Interviewer: How does a nanobody grip a helical surface where greasy side chains lie among charged ones? It has to cover the first kind while finding partners or water for the second. Our target is an XRE family transcriptional regulator from Eubacteriales.

Target sequence: MGLEQRFGDRLKAIRLEHRMSQEDFARLLGTSKQVISRYETNQRTPKITVANRYAEILNVPISGLLGESCQPRKMEAAFDDFTCAIQSEIRGLTVENRQKLLEMARIFKLAQEQQKNTKE

Starting nanobody: QVQLVEYGGGSVQAGGYLRLSCVASGSISSFNMMGWYRQAPGKERELVASIYKGGTIFYADSVKGRFTISRDNAKNTVYLQMNSLKPEDTAVYYCAALIFDYPIPTYWGQGTQVTVSS

The predicted pose of the binder on its target:
């Protein structure tokens, strides 16, 4: 049902978008070229703590790095399902249209605040 | 629409210095990463320095200790102070900005020429 990129594939895509060698990328992430190479060839799966550290350095969401789609936890299913649906739609938008969506969300929030105050 | 405009390029003697700036304009309030790249004739475009939203900074080995990148988030501007310039630093310098999402759009400036004569 769809091809999900693994951690190594996503890590490599980020490195290539930054136009960095494996050696330079390893220096950025505080590891070795050999470790980066093993991750990018999917010869090693990172521990969650390592993946989280890389996501923080690169300023990317960890879910986008681990190769997992949005997967709501059972007790948060309704919120997580909505969040996944929004993220899916946002990924298809241009950067300009994403900004418009953010602006619309702020407008709804302000309107909601005003309606709440009126009913007081 | 996002536009990046570079300023500060020019010609300088070896051992000299230049300061580049890149102003981002458009509908985006923040970038995950901004950076400087350079491309000499016949070579691939290479990363020179980058600064991430969280504060992490990276320098290519060839410029480490000589170049300093900094960012002014209020002005959506990134700077590159280039000291102790060498003829090998001669290239077109490009500002780039990334917003993390997949696919990741990379925004590029038009480039500014830096020429270092011996």
């Amino acid at each position: 049902m769809g091809l999900e990129q693994r951690f190594g594939d996503r890590l490599k895509a980020i490195r290539l978008e930054h136009r960095m060698s494996q050696e330079d990328f390893a220096r950025l992430l505080g590891t070795s070229k050999q470790v980066i190479s093993r991750y990018e060839t999917n010869q090693r799966t990172p521990k969650i703590t390592v993946a989280n550290r890389y996501a923080e350095i690169l300023n990317v969401p960890i879910s986008g790095l681990l190769g997992e789609s949005c997967q709501p936890r059972k007790m948060e299913a309704a919120f997580d399902d909505f969040t996944c649906a929004i993220q899916s739609e946002i990924r298809g938008l241009t950067v300009e249209n994403r900004q418009k969506l953010l602006e619309m969300a702020r407008i709804f929030k302000l309107a909601q605040e005003q309606q709440k105050n009126t009913k007081e | 629409q996002v536009q990046l405009v570079e300023y500060g390029g020019g010609s300088v003697q070896a051992g000299g210095y230049l300061r580049l700036s890149c102003v981002a304009s458009g509908s985006i309030s923040s970038f995950n990463m901004m950076g400087w790249y350079r491309q000499a004739p016949g070579k691939e475009r290479e990363l020179v320095a980058s600064i991430y939203k969280g504060g992490t900074i990276f320098y290519a080995d060839s410029v480490k200790g000589r170049f300093t990148i900094s960012r002014d988030n209020a002005k959506n501007t990134v700077y590159l102070q280039m000291n102790s310039l060498k003829p090998e630093d001669t290239a077109v310098y490009y500002c780039a900005a990334l917003i993390f999402d997949y696919p990741i759009p990379t925004y590029w400036g038009q480039g500014t020429q830096v020429t270092v004569s011996s």

Designer: These structures and binding effects may be plausible, but all are computed and none is measured. Numbering runs sequentially along each chain, without an antibody scheme. Replaced residues are always the binder's, and the partners they touch are the target's.

Interviewer: Take Ile99→Thr/Phe100→Leu in CDR3. Ile99 has no steady partner, and Phe100 rests on Val60 and Pro61. Beneficial, detrimental or neutral?

Designer: Neutral, by prediction, so the starting design remains the current lead. Thr99 finds no steady partner either, while the smaller Leu100 keeps Val60 but loses Pro61.

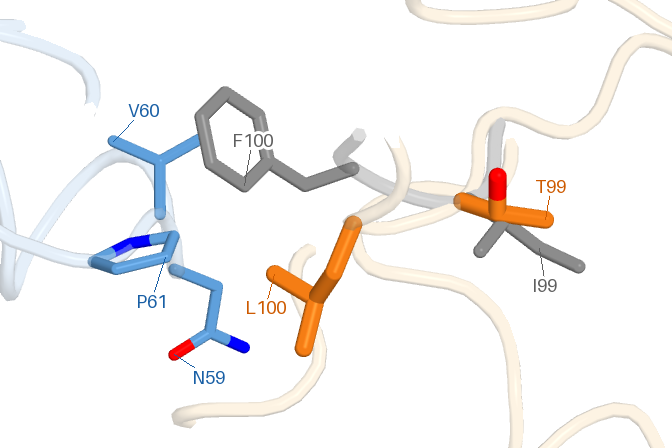
Ile99→Thr/Phe100→Leu near target Val60 and Pro61, with old side chains gray, new ones orange and target residues blue. The close-ups each come from a single predicted structure, whose polar contacts are dashed; some don't hold up in repeat predictions, and the text doesn't count them.

Interviewer: Leu98→Trp enlarges a CDR3 residue lying against Glu17 and His18. True or false: this variant binds less tightly than the current lead.

Designer: True, it is predicted to bind far less tightly. No reliable placement emerges, so the indole may be hard to accommodate in this setting.

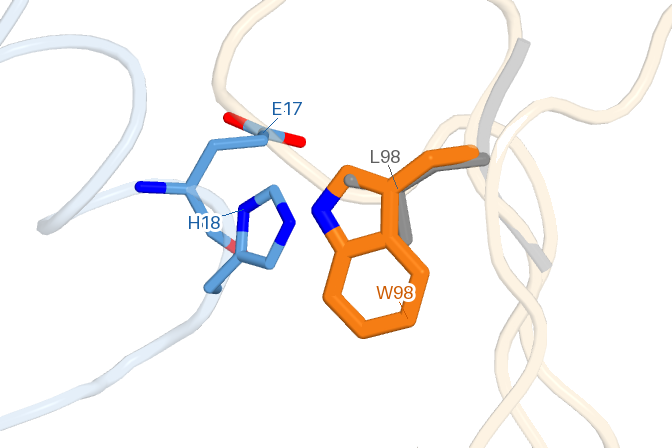
Leu98→Trp beside target Glu17 and His18.

Interviewer: Does Phe100→Leu/Thr106→Val damage binding? Phe100 covers Val60 and Pro61, and Thr106, also in CDR3, hydrogen-bonds to Glu17.

Designer: It does; predicted binding suffers, and the docking becomes uncertain. Leu100 is tolerated alongside Thr99, so I suspect valine's lack of a hydroxyl, though nothing isolates that.

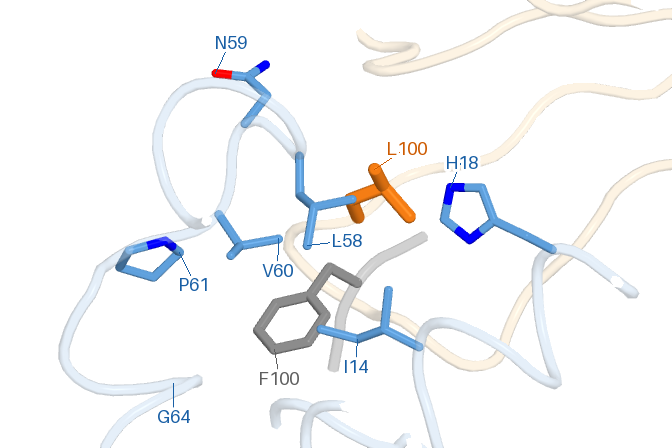
Phe100→Leu near target Val60, Pro61 and Gly64.

Interviewer: How would you label Asn32→Trp/Thr56→Ser? Asn32 in CDR1 hydrogen-bonds to the backbone of Asn59, and Thr56 in CDR2 grazes Leu28 and Ile57.

Designer: Strongly detrimental in the model, with no dependable pose. Tryptophan may be too large to reproduce that bond, but either replacement could be responsible.

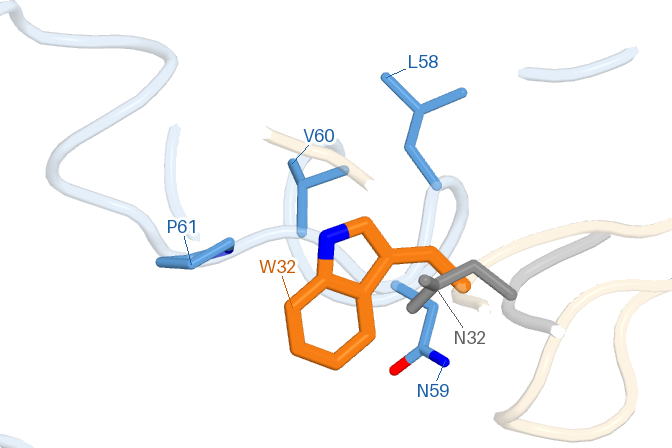
Asn32→Trp near target Leu58 and Asn59.

Interviewer: Thr56→Phe puts a ring at that light contact with Leu28 and Ile57. Is binding weaker?

Designer: Yes, it is predicted to be weaker, and the binder's position is unclear. Even with greasy neighbours, there may be too little room for a ring.

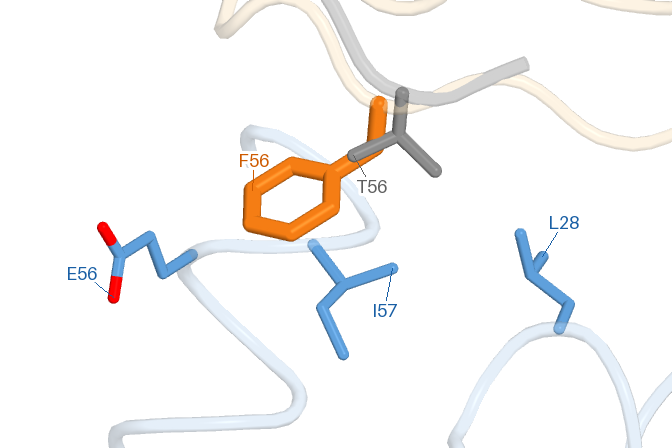
Thr56→Phe near target Leu28, Glu56 and Ile57.

Interviewer: Is Lys53→Arg/Ile99→Asp harmful? Lys53 in CDR2 leans on Asn59, while Ile99 lacks a regular contact.

Designer: It is; computed binding suffers. Arg53 still leans on Asn59, and Asp99 gains a salt bridge to the target's Arg106. The contacts don't explain the decline.

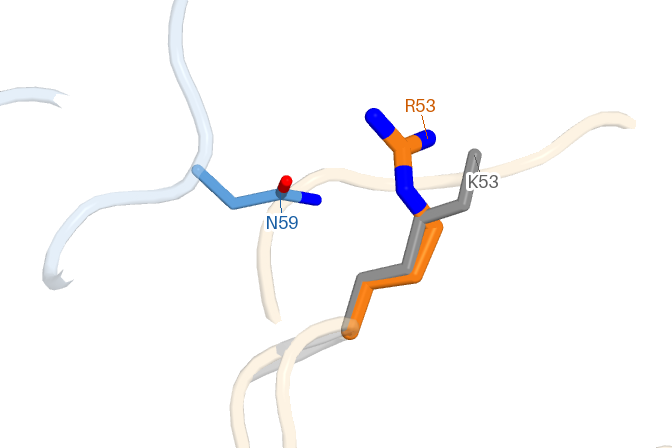
Lys53→Arg beside target Asn59.

Interviewer: In CDR2, Phe58 lies across Met20, Asp24, Arg27 and Leu28, and the Tyr59 backbone hydrogen-bonds to Arg27. Your label for Phe58→Leu/Tyr59→Ser?

Designer: Detrimental, with a large predicted loss and no convincing complex. Leucine probably covers that broad patch less well, though serine may contribute too.

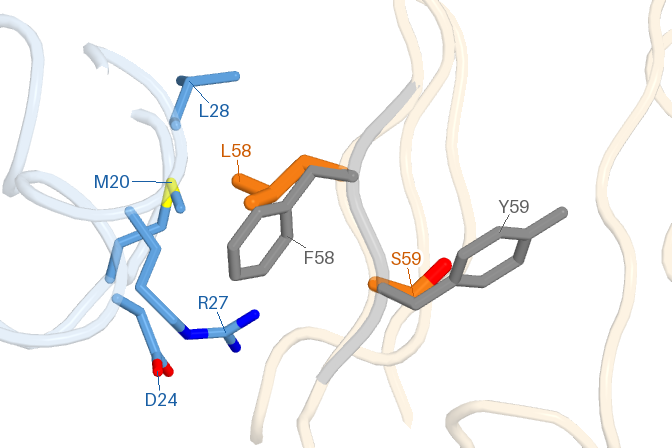
Phe58→Leu/Tyr59→Ser near target Met20, Asp24, Arg27 and Leu28.

Interviewer: Ile104 in CDR3 sits against Glu17. True or false: Ile104→Arg binds less tightly.

Designer: False; it is predicted to bind more tightly and becomes the current lead. Arg104 forms salt bridges with Glu17 and Asp81, although the binder's Thr106 loses its bond to Glu17. A positive charge likely suits these carboxylates better than a hydrocarbon does.

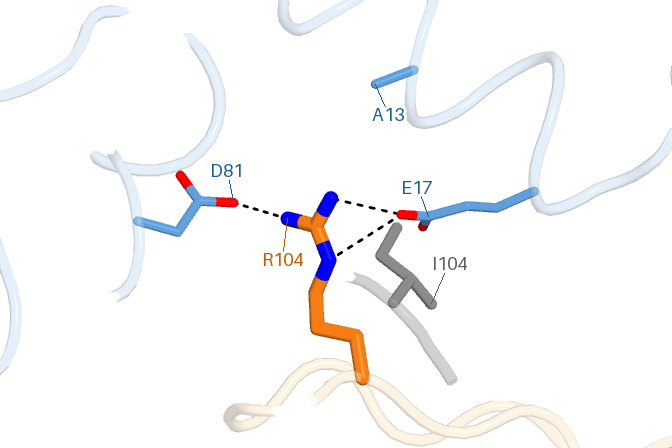
Ile104→Arg near target Ala13, Glu17 and Asp81.

Interviewer: With Arg104 carried forward, does Asn32→Tyr/Phe58→Met hurt? It alters the residue bonded to Asn59's backbone and the ring over Met20 and Leu28.

Designer: It does; modelled binding suffers badly, and no pose is trustworthy. Both the compact amide and the flat ring are gone, so I can't divide the blame.

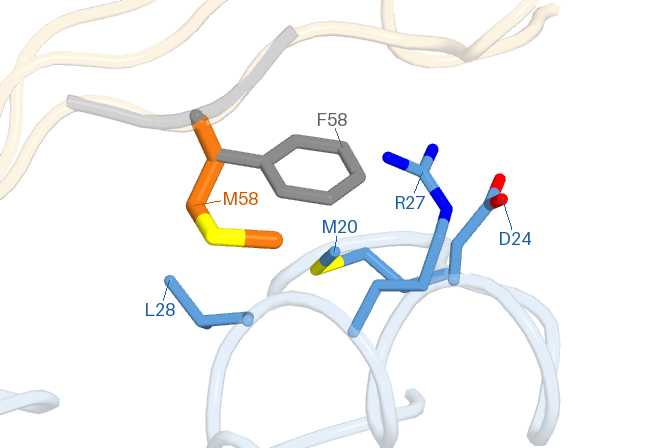
Phe58→Met near target Met20, Asp24, Arg27 and Leu28.

Interviewer: Asn32→Asp alone keeps the shape at that Asn59 backbone contact. Which label applies?

Designer: Detrimental, and heavily so in the prediction, which settles on no clear pose. Asparagine can donate a hydrogen bond to a backbone carbonyl, whereas aspartate cannot and adds a charge. A small neutral donor would fit the tryptophan and tyrosine results too.

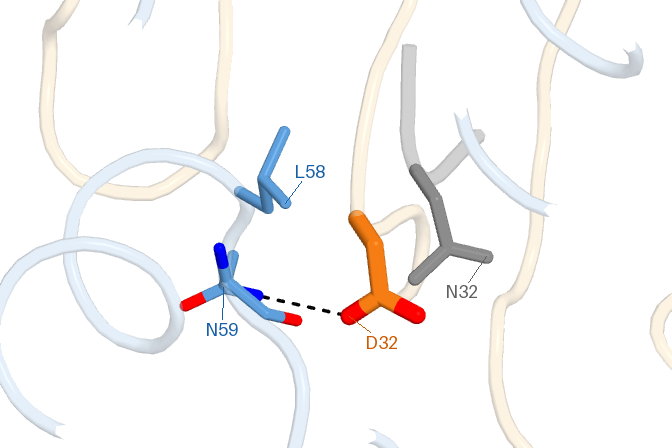
Asn32→Asp near target Leu58 and Asn59.

Interviewer: Lys53→Arg/Phe58→Asp changes the side chain against Asn59 and the ring spanning Met20, Asp24, Arg27 and Leu28. Does it bind less tightly?

Designer: Yes, far less tightly by prediction, without a credible docking. Asp58 would bring a negative charge near Asp24 and leave greasy surface uncovered, though its effect isn't separated from that of Arg53.

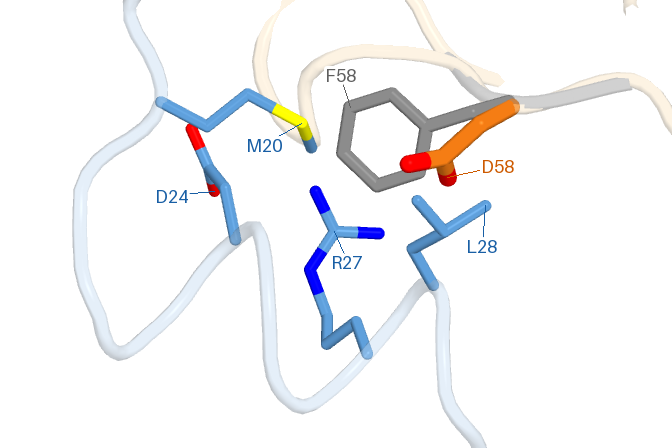
Phe58→Asp near target Met20, Asp24, Arg27 and Leu28.

Interviewer: Assess Tyr52→Phe/Phe100→Ile. Tyr52 in CDR2 hydrogen-bonds to His18 and nestles against it, Leu28 and Leu58; Phe100 covers Val60 and Pro61. Any damage?

Designer: Yes, severe predicted damage, and the arrangement is unresolved. Losing the hydroxyl that pairs with His18 is a plausible cause, as is the branched Ile100 fitting poorly.

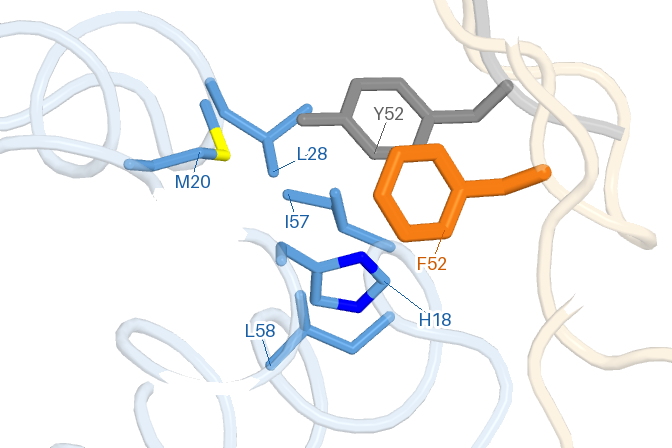
Tyr52→Phe near target His18, Leu28 and Leu58.

Interviewer: Tyr52→Val/Gly54→Leu removes that ring from His18, Leu28 and Leu58, and enlarges a CDR2 glycine that just brushes Asn59. Your label?

Designer: Markedly detrimental, as computed, with no secure placement. Valine offers neither tyrosine's reach nor its hydroxyl, which may be enough, but Leu54's share is unknown.

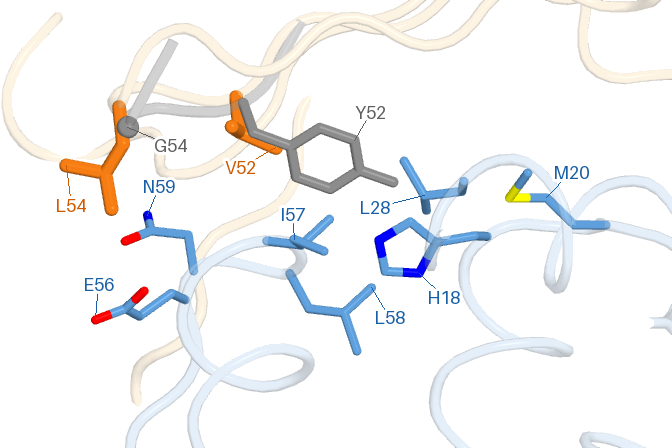
Tyr52→Val/Gly54→Leu near target His18, Leu28, Leu58 and Asn59.

Interviewer: Now Gly54→Arg/Leu98→Trp. Gly54 skims Asn59, and in the current lead Leu98 touches His18. True or false: binding weakens.

Designer: False; predicted binding tightens, and this becomes the current lead. Arg54 lies along Asn59 and hydrogen-bonds to it. Trp98 contacts Ile14, His18 and Val60 and hydrogen-bonds to Glu17, a mixed patch that could suit an indole's greasy face and NH. The same tryptophan fares very poorly in the starting design, so its fit seems to depend on Arg54, Arg104 or both.

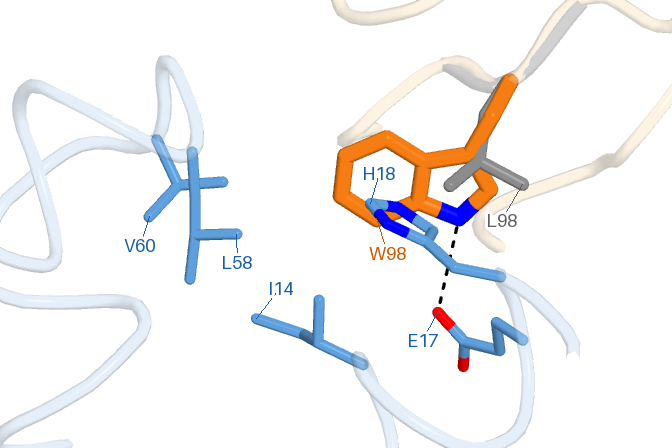
Leu98→Trp among target Ile14, Glu17, His18 and Val60.

Interviewer: On that background, does Phe100→Tyr/Tyr102→Ile do harm? Phe100 now meets Val60, Pro61 and Gly64, while Tyr102 in CDR3 has no lasting contact.

Designer: It doesn't; modelled binding improves, giving a new current lead. Tyr100 keeps those partners, Ile102 lightly touches Arg91, and the binder's Arg104 gains a salt bridge to Glu4. The loop may settle more favorably, but neither replacement can be credited alone.

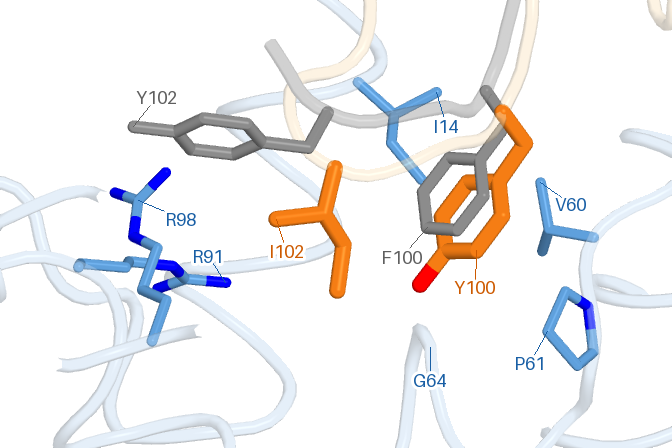
Phe100→Tyr/Tyr102→Ile near target Val60, Pro61, Gly64 and Arg91.

Interviewer: The binder's Tyr59 bonds to Arg27 through its backbone. How do you label Tyr59→Arg?

Designer: Detrimental, with a steep predicted drop and no well-defined complex. The contact doesn't explain it, since arginine has the same backbone. Perhaps the ring supports the binder's local structure, which would also fit the serine variant.

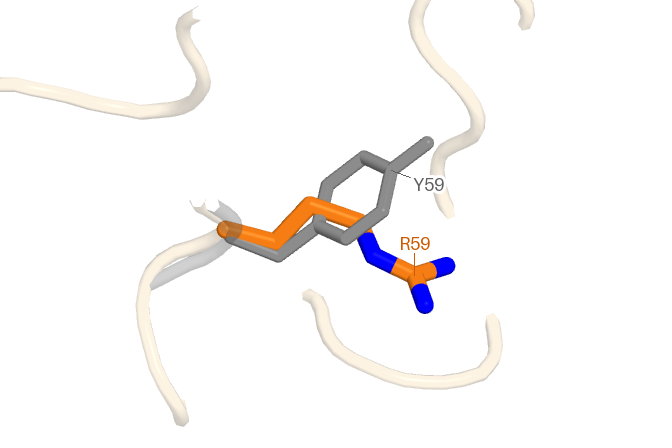
Tyr59→Arg on the binder, with no target residue close enough to draw.

Interviewer: Met34 in CDR1 has no steady partner, and Ile102 only grazes Arg91. Does Met34→Leu/Ile102→Asp bind less tightly?

Designer: It does, much less tightly in the model, and the pose is doubtful. Aspartate near arginine sounds attractive, but it might disturb the loop, or Leu34 might alter the binder's core.

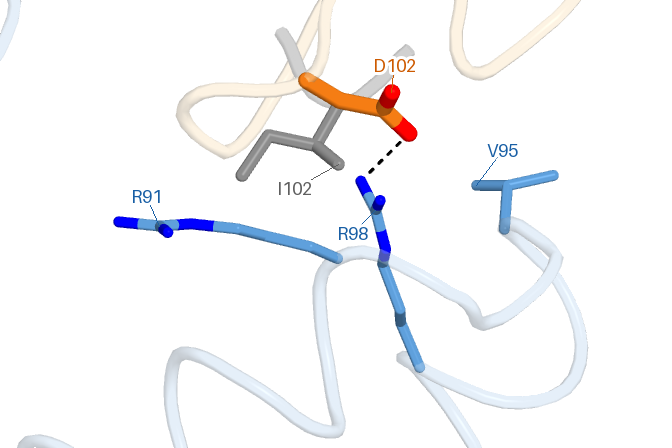
Ile102→Asp near target Arg91, Val95 and Arg98.

Interviewer: Does Asp101→Ser/Ile102→Asp damage binding? Asp101 in CDR3 holds no consistent contact, and Ile102 has that faint one with Arg91.

Designer: It does; predicted binding suffers greatly, with no reliable docking. Asp102 is common to this variant and the previous one, making it a suspect, though it never appears alone.

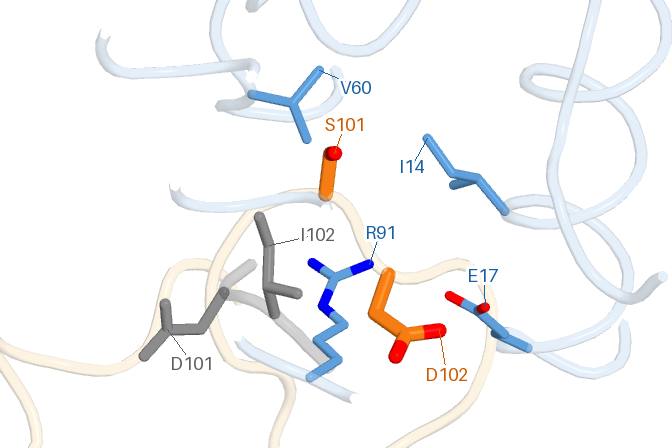
Asp101→Ser/Ile102→Asp near target Ile14, Glu17, Val60 and Arg91.

Interviewer: Which design comes out best overall?

Designer: The one carrying Gly54→Arg/Leu98→Trp/Phe100→Tyr/Tyr102→Ile/Ile104→Arg. It is predicted to bind far better than the start, with a confidently modelled interface.

Final sequence: QVQLVEYGGGSVQAGGYLRLSCVASGSISSFNMMGWYRQAPGKERELVASIYKRGTIFYADSVKGRFTISRDNAKNTVYLQMNSLKPEDTAVYYCAAWIYDIPRPTYWGQGTQVTVSS

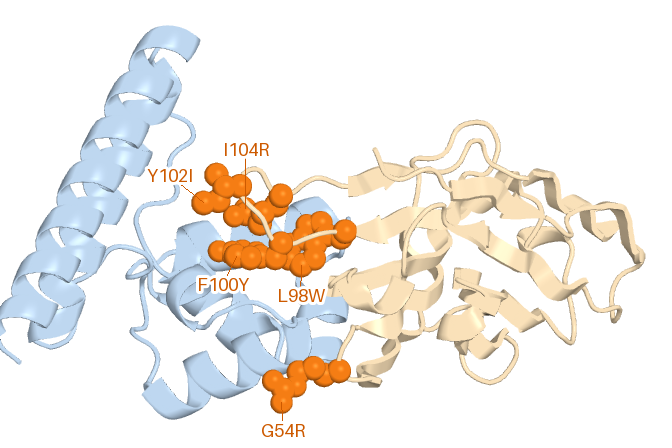
The whole final complex, with the target pale blue, the binder pale orange and side chains that differ from the start as orange spheres.

Interviewer: What does this target want from a binder?

Designer: The predictions favor aromatic cover with well-placed polar groups. That means Tyr52 at the target's His18, Leu28 and Leu58, Phe58 across Met20 to Leu28, and a ring at binder position 100 over Val60 and Pro61. The binder's framework adds Tyr37 at His18, Leu47 at Met20, Trp108 at Arg19 and an Asp61 salt bridge to Arg27.

The clearest single preferences are a positive charge at binder position 104, facing Glu17, and the neutral Asn32 amide at the target's Asn59 backbone. Trp98 is favored in the company of Arg54 and Arg104, and Ile102 together with Tyr100.

On the binder, the predictions argue against aspartate at 32, a bulky ring at 56 and replacing Tyr59. With less certainty, because those replacements come in pairs, they also discourage giving up Tyr52 or Phe58, or putting aspartate at 102.